# Nanobody mutations against a DUF1573 domain-containing protein

The target is a DUF1573 domain-containing protein from Bacteroidota.

Target sequence: MTPNSPISTGEGDAPVTPVGPTTNMTFDEMTFDFGTVNDGEKVRHAYKFKNTGNEPLIISNATGSCGCTVPQWPQDPIAPGATGEIMVEFDSKNKPGRQTKTVTITANTNPVTTRLTITGEVAGGAAVQ

Starting nanobody, numbered sequentially along the chain: QVQLVESGGGVVQAGGSLRLSCAASGSNVYIYDMAWYRQAPGNVRRLVAAIIVFDGRANYEDSVRGRFTISRDNAENTVSLQMNSLKPEDTAIYYCNVKYLDLSTGKAKESWGQGTQVTVSS

The predicted pose of the binder on its target:
Amino acid sequence: MTPNSPISTGEGDAPVTPVGPTTNMTFDEMTFDFGTVNDGEKVRHAYKFKNTGNEPLIISNATGSCGCTVPQWPQDPIAPGATGEIMVEFDSKNKPGRQTKTVTITANTNPVTTRLTITGEVAGGAAVQ
Amino acid sequence: QVQLVESGGGVVQAGGSLRLSCAASGSNVYIYDMAWYRQAPGNVRRLVAAIIVFDGRANYEDSVRGRFTISRDNAENTVSLQMNSLKPEDTAIYYCNVKYLDLSTGKAKESWGQGTQVTVSS
């Protein structure tokens, strides 16, 4: 499941518009191809970014498209011009064949969501379904 | 730095409600996270609820989910905790917490309120 918008606990389900200043989060790369790994291997990749705007960058959440894809993100604000990374781990156990997974990041940017992709081949699978 | 003014604590019967409020003030700061913690006698201070300022995303400890609601005033840096269906185990000192960036130094900092007593009698 890949949620694209956070749910507010306030009055109803209003569209998410960031309160206060916004900035820009610019990634070196947004898609990582891990090539080929064996079934059961864990793939770790750091998606490096820079705060290219003029306001502090706040990341409120990052979530993977499946439980097999687990992101970690900075908890403190990232100052203008400073860098950071989103560490993503993909667990290939019992997932043979071509795999494409996403991580959705929520931050004080426009738009508030940014999508990263991790993709590659997991060896040891049976014939293609 | 950020100054915090808490209000709304008191004594209430089980099943009752209270609303805590915390006003944050400060110059040259960017407040990004506002929260309520509580400390029961003999225990460590624990998170009750937190809200992220830019998107209103809220998180709750399991024991209060569905009963407590954290909210932030759109106009200013005021965070509130609506506490419904109160139970004796909710008895604690409740502390307001904010996390902010000190814009003069670029460093992340925290401020704590002095705490407000909530007592729920059976």
């Amino acid at each position: 499941m890949t949620p694209n918008s956070p749910i507010s606990t306030g009055e109803g389900d209003a569209p998410v518009t960031p309160v206060g200043p916004t900035t820009n989060m610019t990634f070196d790369e947004m898609t990582f191809d891990f090539g080929t790994v064996n079934d059961g291997e864990k793939v770790r990749h750091a998606y490096k970014f820079k705060n290219t705007g003029n306001e502090p960058l706040i990341i409120s959440n990052a979530t993977g498209s499946c439980g097999c894809t687990v992101p970690q993100w900075p908890q403190d604000p990232i100052a203008p011009g400073a860098t950071g990374e989103i560490m993503v781990e993909f667990d290939s156990k019992n997932k043979p064949g071509r795999q494409t997974k996403t991580v959705t990041i929520t931050a004080n940017t426009n738009p508030v969501t940014t999508r990263l992709t991790i993709t590659g081949e997991v060896a040891g699978g049976a014939a293609v379904q | 730095q950020v100054q915090l003014v808490e209000s709304g604590g008191g004594v209430v019967q089980a099943g009752g409600s209270l609303r805590l409020s915390c006003a944050a003030s400060g110059s040259n700061v960017y407040i990004y996270d506002m929260a309520w913690y509580r400390q029961a006698p003999g225990n460590v201070r624990r998170l009750v609820a937190a809200i992220i300022v830019f998107d209103g995303r809220a998180n709750y400890e399991d024991s209060v989910r569905g009963r407590f609601t954290i909210s932030r005033d759109n106009a200013e840096n005021t965070v509130s905790l609506q506490m419904n269906s109160l139970k004796p185990e909710d008895t604690a000192i409740y502390y307001c917490n904010v996390k902010y960036l000190d814009l003069s130094t670029g460093k992340a900092k925290e401020s704590w309120g002095q705490g407000t007593q909530v007592t729920v009698s059976s």

All structures and binding effects described here are computed, not measured.

## Tyr30Phe and Phe54Trp

With Tyr30Phe and Phe54Trp together, predicted binding goes down sharply from the starting design. In CDR1, Tyr30 originally rests on target Pro21, Pro56 and Ile58. In CDR2, Phe54 lies against target Pro18, Ile58, Ser60, Thr106, Ala107 and Asn108, with a backbone hydrogen bond to Val19. The mutant has no reliable pose. Tryptophan may be too bulky here, but the two effects cannot be separated.

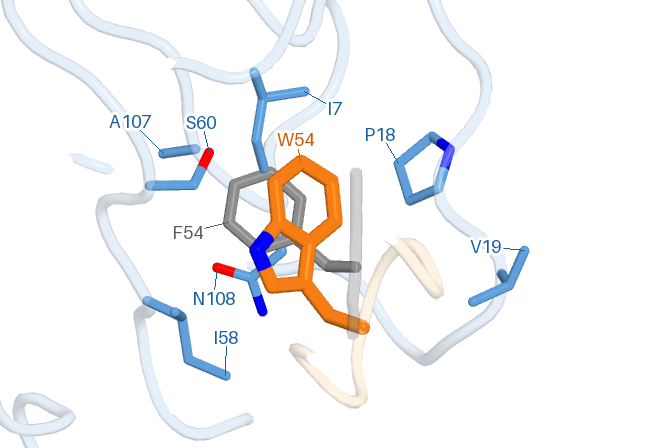
Phe54Trp near target Val19, Ile58 and Asn108, with the old side chain gray, the new one orange and target residues blue. These views use one predicted model apiece and draw its polar contacts as dashes; a bond that most other predictions lack is treated as absent in the text.

## Tyr32Arg

Tyr32Arg is predicted to make the nanobody far inferior to the starting design. The CDR1 tyrosine covers target Ile58 and Pro77, and with arginine the complex cannot be modelled with confidence. A flexible, charged side chain is plausibly a poor substitute for a ring on this nonpolar patch.

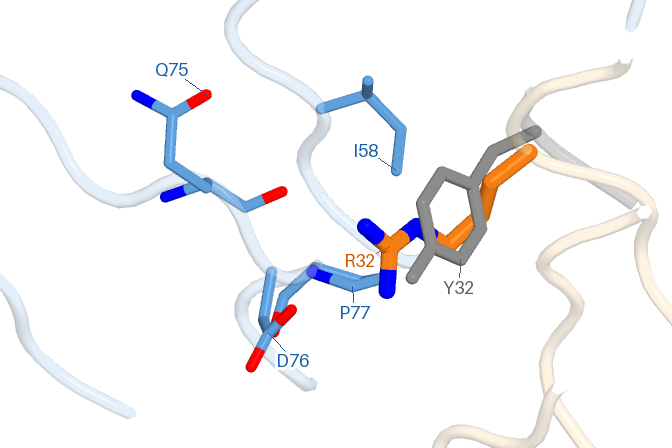
Tyr32Arg laid onto the earlier pose, near target Ile58, Asp76 and Pro77.

## Phe54Ile

For the Phe54Ile mutant, predicted binding deteriorates severely. No dependable pose replaces the one with phenylalanine against target Ile58, Ala107 and their neighbors. Isoleucine is still hydrophobic, so the site appears to need the ring's shape or reach too.

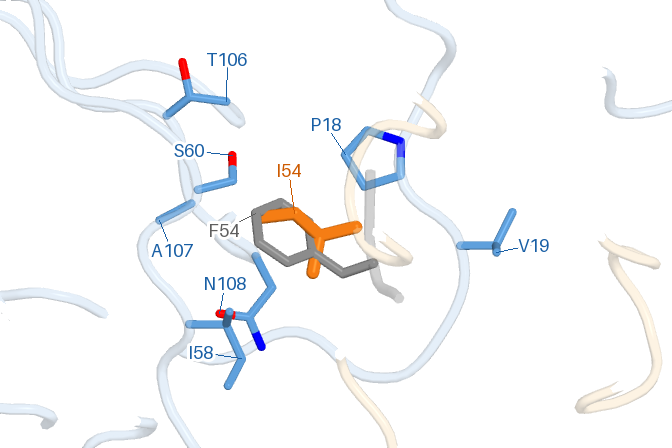
Phe54Ile near target Val19, Ile58, Thr106 and Ala107.

## Phe54Leu

Predicted binding also falls steeply with Phe54Leu, again without a trustworthy pose. Leucine branches farther from the backbone than isoleucine, but likewise lacks the flat face that phenylalanine offers target Ile58 and the Thr106 to Asn108 stretch.

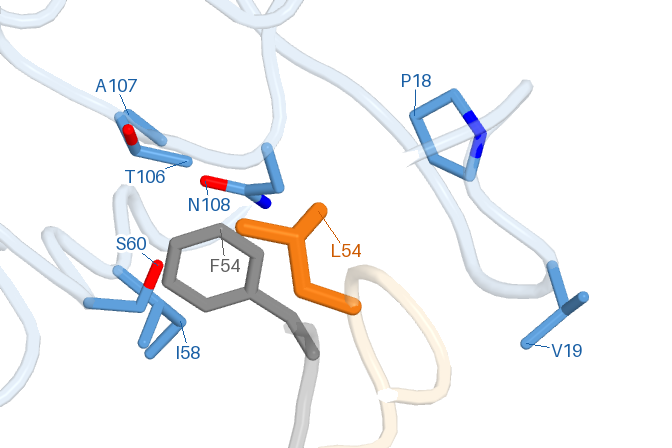
Phe54Leu near target Val19, Ile58, Ala107 and Asn108.

## Asp55Glu

Asp55Glu leaves the nanobody about on par with the starting design in predicted binding. The longer CDR2 acid keeps aspartate's hydrogen bond to target Ser60 and reaches Val16. However, the pose shifts, separating binder Tyr30 from target Pro21, binder Phe54 from target Pro18, and binder Arg57 from target Asn61. Gains and losses may cancel, and Asp55 stays.

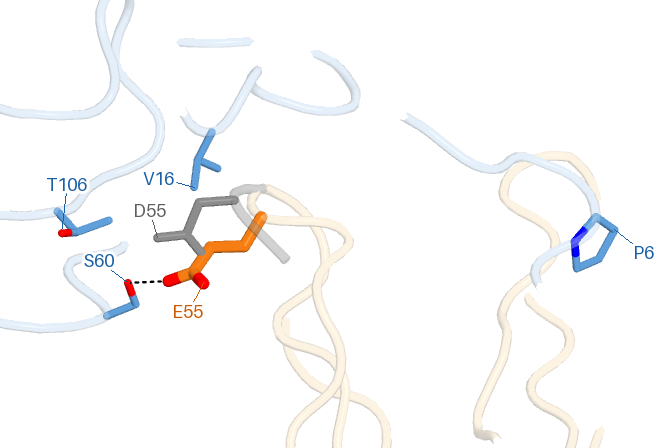
Asp55Glu near target Val16, Ser60 and Thr106.

## Leu103Arg

For the Leu103Arg mutant, predicted binding improves. This CDR3 leucine makes no lasting contact, whereas arginine, in a shifted pose, forms a salt bridge with target Glu55. A long, positive side chain suits this loop carboxylate and likely explains the gain. The mutant becomes the current lead.

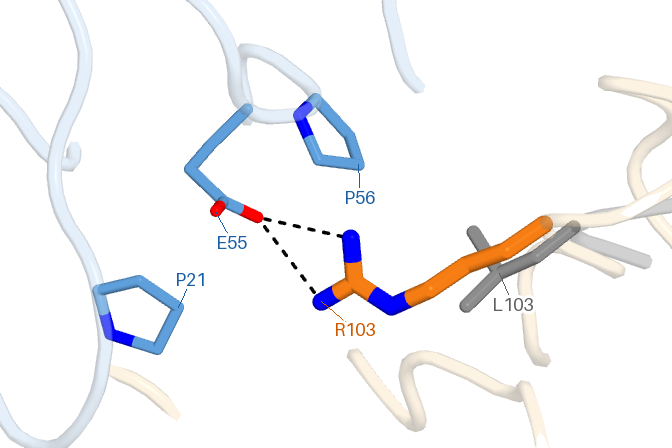
Leu103Arg near target Pro21, Glu55 and Pro56.

## Tyr30Phe and Leu101Met

Adding Tyr30Phe and Leu101Met sends predicted binding up substantially. The pose shifts, and Phe30 keeps tyrosine's contacts with target Pro21, Pro56 and Ile58. In CDR3, Leu101 touches only target Pro56, while Met101 also reaches Pro77 and Ala79. Flexible methionine plausibly fits this nonpolar surface better, although neither mutation is tested alone. Both enter the current lead, and their success points toward Trp54 as the earlier problem.

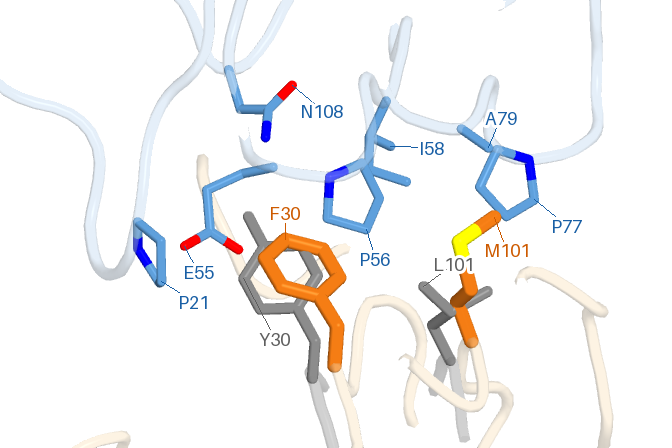
Tyr30Phe and Leu101Met near target Pro21, Pro56, Ile58, Pro77 and Ala79.

## Asp55Met

Asp55Met is expected to bind about as well as the current lead. It trades the hydrogen bond to target Ser60 for packing against Thr106. As the pose moves, binder Ala108 meets target Asp76, while binder Arg57 leaves target Asn61 and framework Asn74 leaves target Val19. The hydrogen bond thus seems replaceable, but with no net gain, Asp55 is retained.

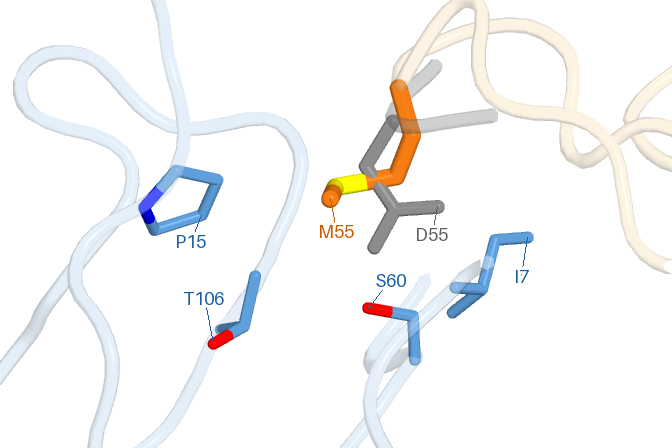
Asp55Met near target Ile7, Ser60 and Thr106.

## Tyr32Asn

For the Tyr32Asn mutant, modelled binding deteriorates greatly. Asparagine still touches target Ile58 and Pro77, but the pose changes and binder Ala108 loses target Pro77. A small polar amide probably covers these residues much less effectively than tyrosine's ring.

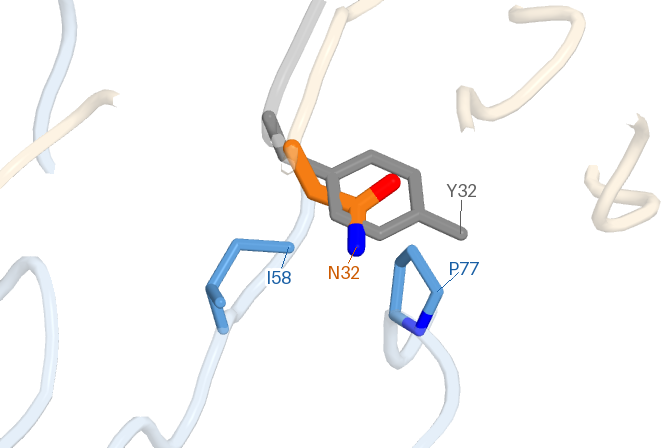
Tyr32Asn beside target Ile58 and Pro77.

## Gly106Trp

With Gly106Trp, predicted binding goes up. The CDR3 glycine only grazes target Ala79, whereas tryptophan lies against Pro56, Ala79 and Pro80. Proline rings are good partners for an aromatic face, and the indole appears to extend the nonpolar contact made by binder Met101. Trp106 joins the current lead.

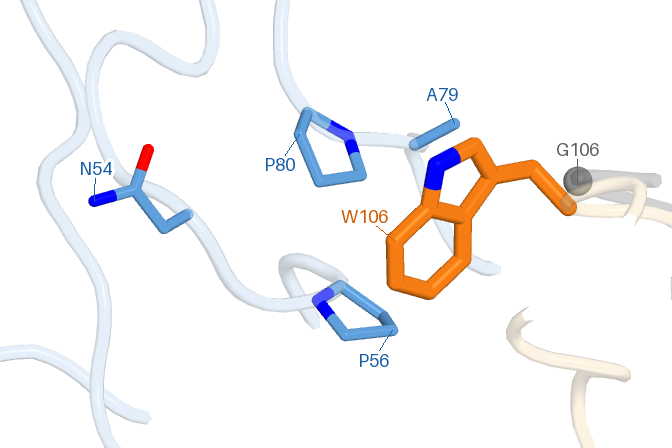
Gly106Trp near target Pro56, Ala79 and Pro80.

## Ala58Thr

Ala58Thr puts the nanobody roughly level with the current lead in predicted binding. The pose shifts, but neither residue at this CDR2 position holds a contact with the target, so the added hydroxyl has no evident partner there. Ala58 stays.

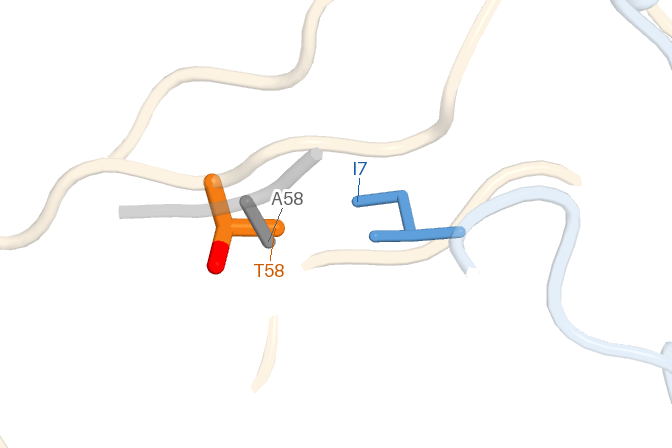
Ala58Thr with target Ile7.

## Ala58Thr and Lys109Glu

For Ala58Thr combined with Lys109Glu, predicted binding remains essentially unchanged. Neither position engages the target steadily before or after, which may be why even a charge reversal in CDR3 matters little. Neither mutation is kept.

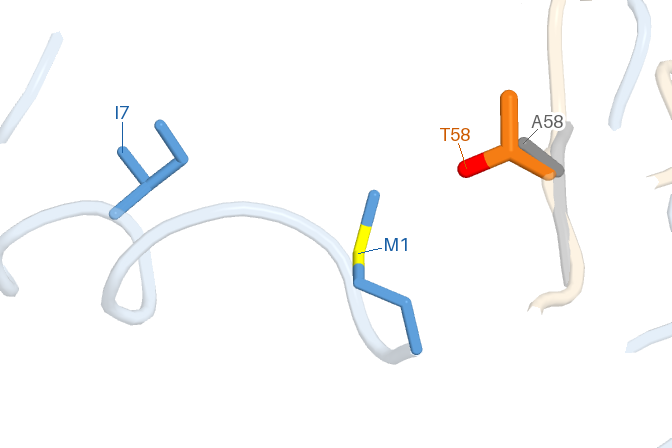
Ala58Thr in the double mutant, with target Met1 and Ile7.

## Gly56Ala

Predicted binding goes down with Gly56Ala. The CDR2 glycine just brushes target Ile7, while alanine has no stable contact and the pose moves. So faint a contact hardly explains the loss. Glycine may allow a backbone conformation that positions the neighboring binder Phe54 and Asp55.

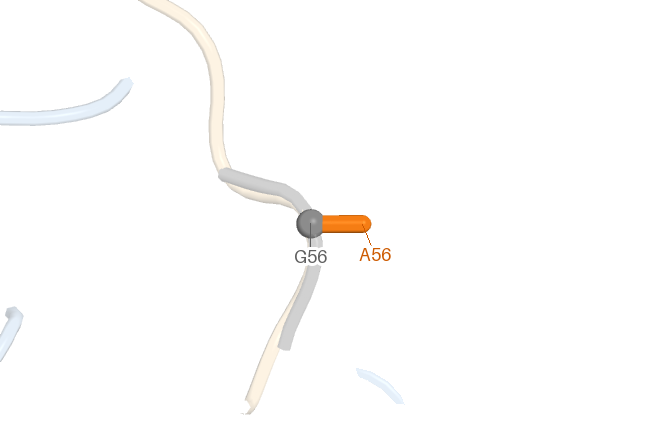
Gly56Ala with the old binder laid onto the new pose, and no target residue close enough to draw.

## Tyr32Leu and Asn59Gly

Tyr32Leu with Asn59Gly is predicted to be far inferior to the current lead. Leu32 still meets target Ile58 and Pro77, and Gly59 skims target Ile7, Ser8 and Thr9, where the CDR2 asparagine had no regular contact. In the altered pose, binder Phe30 gains target Glu55, and binder Phe54 gains a backbone hydrogen bond to target Gly20.

CDR2 otherwise loosens: Ile52 and Asp55 lose target Ser60, and Phe54 loses target Thr106. The missing ring, a more flexible loop, or both could be responsible.

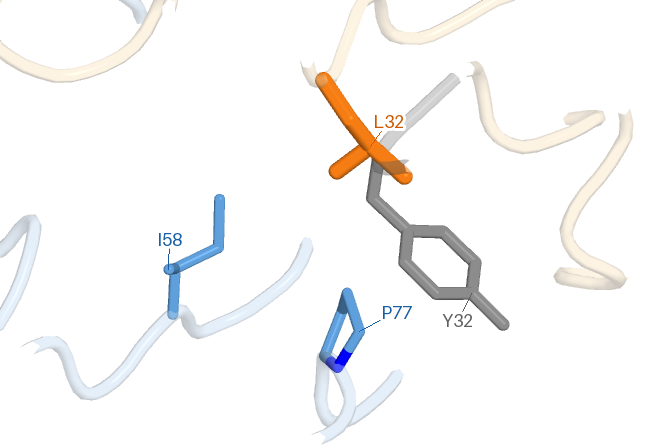
Tyr32Leu beside target Ile58 and Pro77.

## Phe54Arg and Arg57Ser

For Phe54Arg with Arg57Ser, predicted binding deteriorates drastically, and no credible pose emerges. The pair puts a charge where the ring sits against target Ile58 and Ala107, and removes the long side chain lying along target Ser60 and Asn61. Losing phenylalanine could suffice, given the earlier mutants, so the cost of Ser57 is unknown.

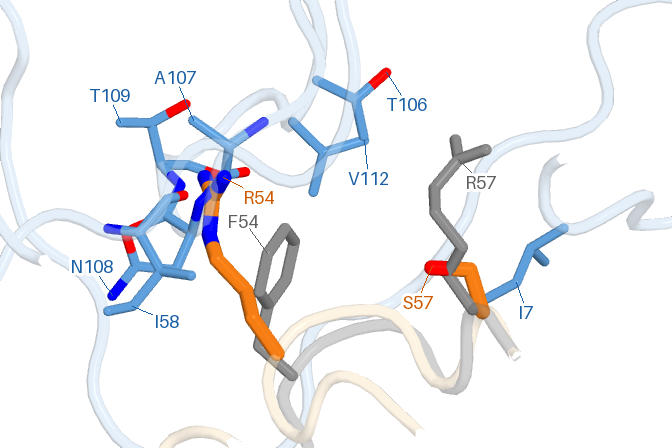
Phe54Arg and Arg57Ser laid onto the earlier pose, near target Ile58, Thr106, Ala107 and Asn108.

## Phe54Val

Phe54Val brings predicted binding down sharply. Valine keeps the backbone hydrogen bond to target Val19 and still touches Ile58 and Asn108, but no longer reaches Ser60, Thr106 or Ala107. Binder Asn74 also loses target Val19. The backbone bond apparently cannot compensate for an underfilled site.

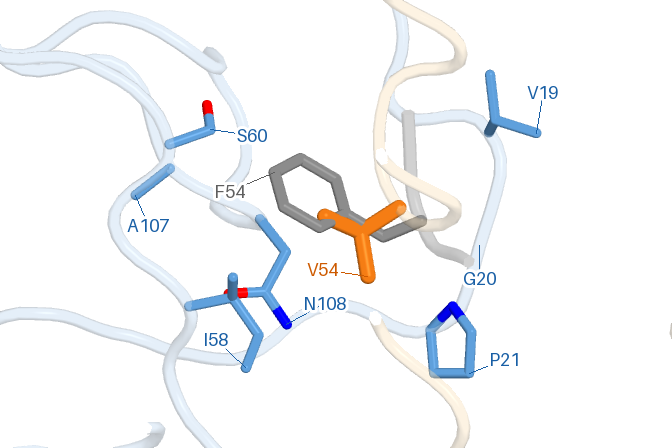
Phe54Val near target Val19, Ile58, Ser60 and Asn108.

## Phe30Tyr and Tyr32His

Phe30Tyr with Tyr32His makes the nanobody inferior to the current lead in predicted binding. Tyr30 keeps target Pro21 and Pro56, adds Glu55, and hydrogen-bonds to Asn108 and the Pro21 backbone, but gives up Ile58. His32 keeps tyrosine's contacts with target Ile58 and Pro77 using a smaller, more polar ring. The new hydrogen bonds may not repay weaker nonpolar packing, though neither mutation can be blamed individually.

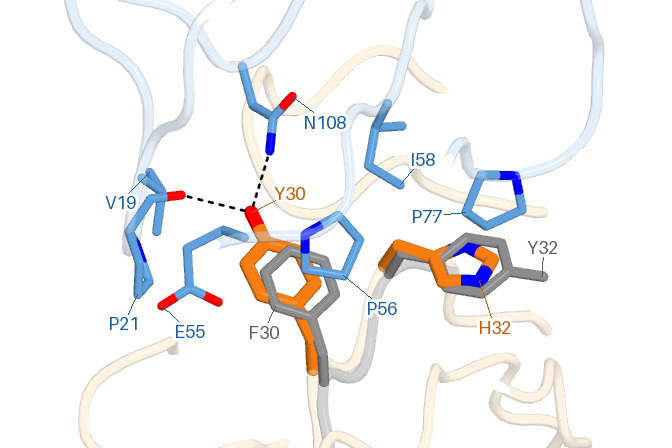
Phe30Tyr and Tyr32His near target Pro21, Pro56, Ile58, Pro77 and Asn108.

## The resulting design

The best design carries Tyr30Phe, Leu101Met, Leu103Arg and Gly106Trp. It is predicted to bind far better than the starting nanobody, with a confidently modelled interface.

Final sequence: QVQLVESGGGVVQAGGSLRLSCAASGSNVFIYDMAWYRQAPGNVRRLVAAIIVFDGRANYEDSVRGRFTISRDNAENTVSLQMNSLKPEDTAIYYCNVKYMDRSTWKAKESWGQGTQVTVSS

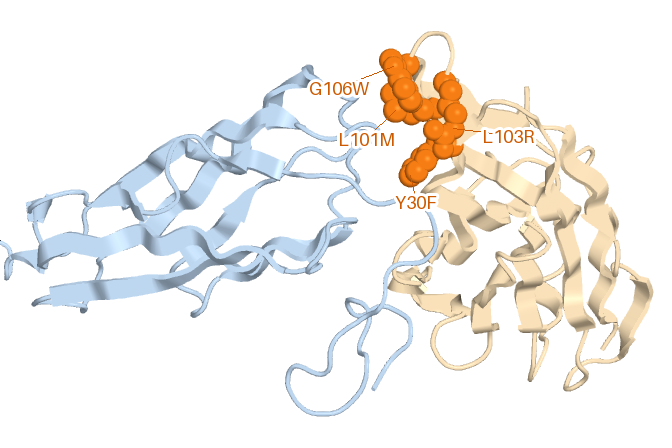
The whole final complex, with the target pale blue, the binder pale orange and side chains that differ from the start as orange spheres.

## What this target wants

The predictions favor aromatic side chains around target Ile58. Binder Phe54 bridges it and the strand residues Ser60, Thr106 and Ala107, while bonding to the Val19 backbone. Binder Tyr32 covers target Ile58 and Pro77, and binder Phe30 covers target Pro21, Pro56 and Ile58. Every mutant replacing Phe54 or Tyr32, alone or in a pair, fares worse in the models, so smaller, aliphatic or charged substitutes are best avoided, as is probably tryptophan at 54.

In CDR3, the predictions favor broad nonpolar coverage of target Pro56, Pro77, Ala79 and Pro80, supplied by Met101 and Trp106, plus a positive charge at 103 facing target Glu55.

In CDR2, Ile52, Asp55 and Arg57 line target Ser60. Position 55 tolerates glutamate or methionine, whereas 56 is best left as glycine. The mutations tried at binder positions 58 and 109, which make no sustained contact, offer no predicted benefit.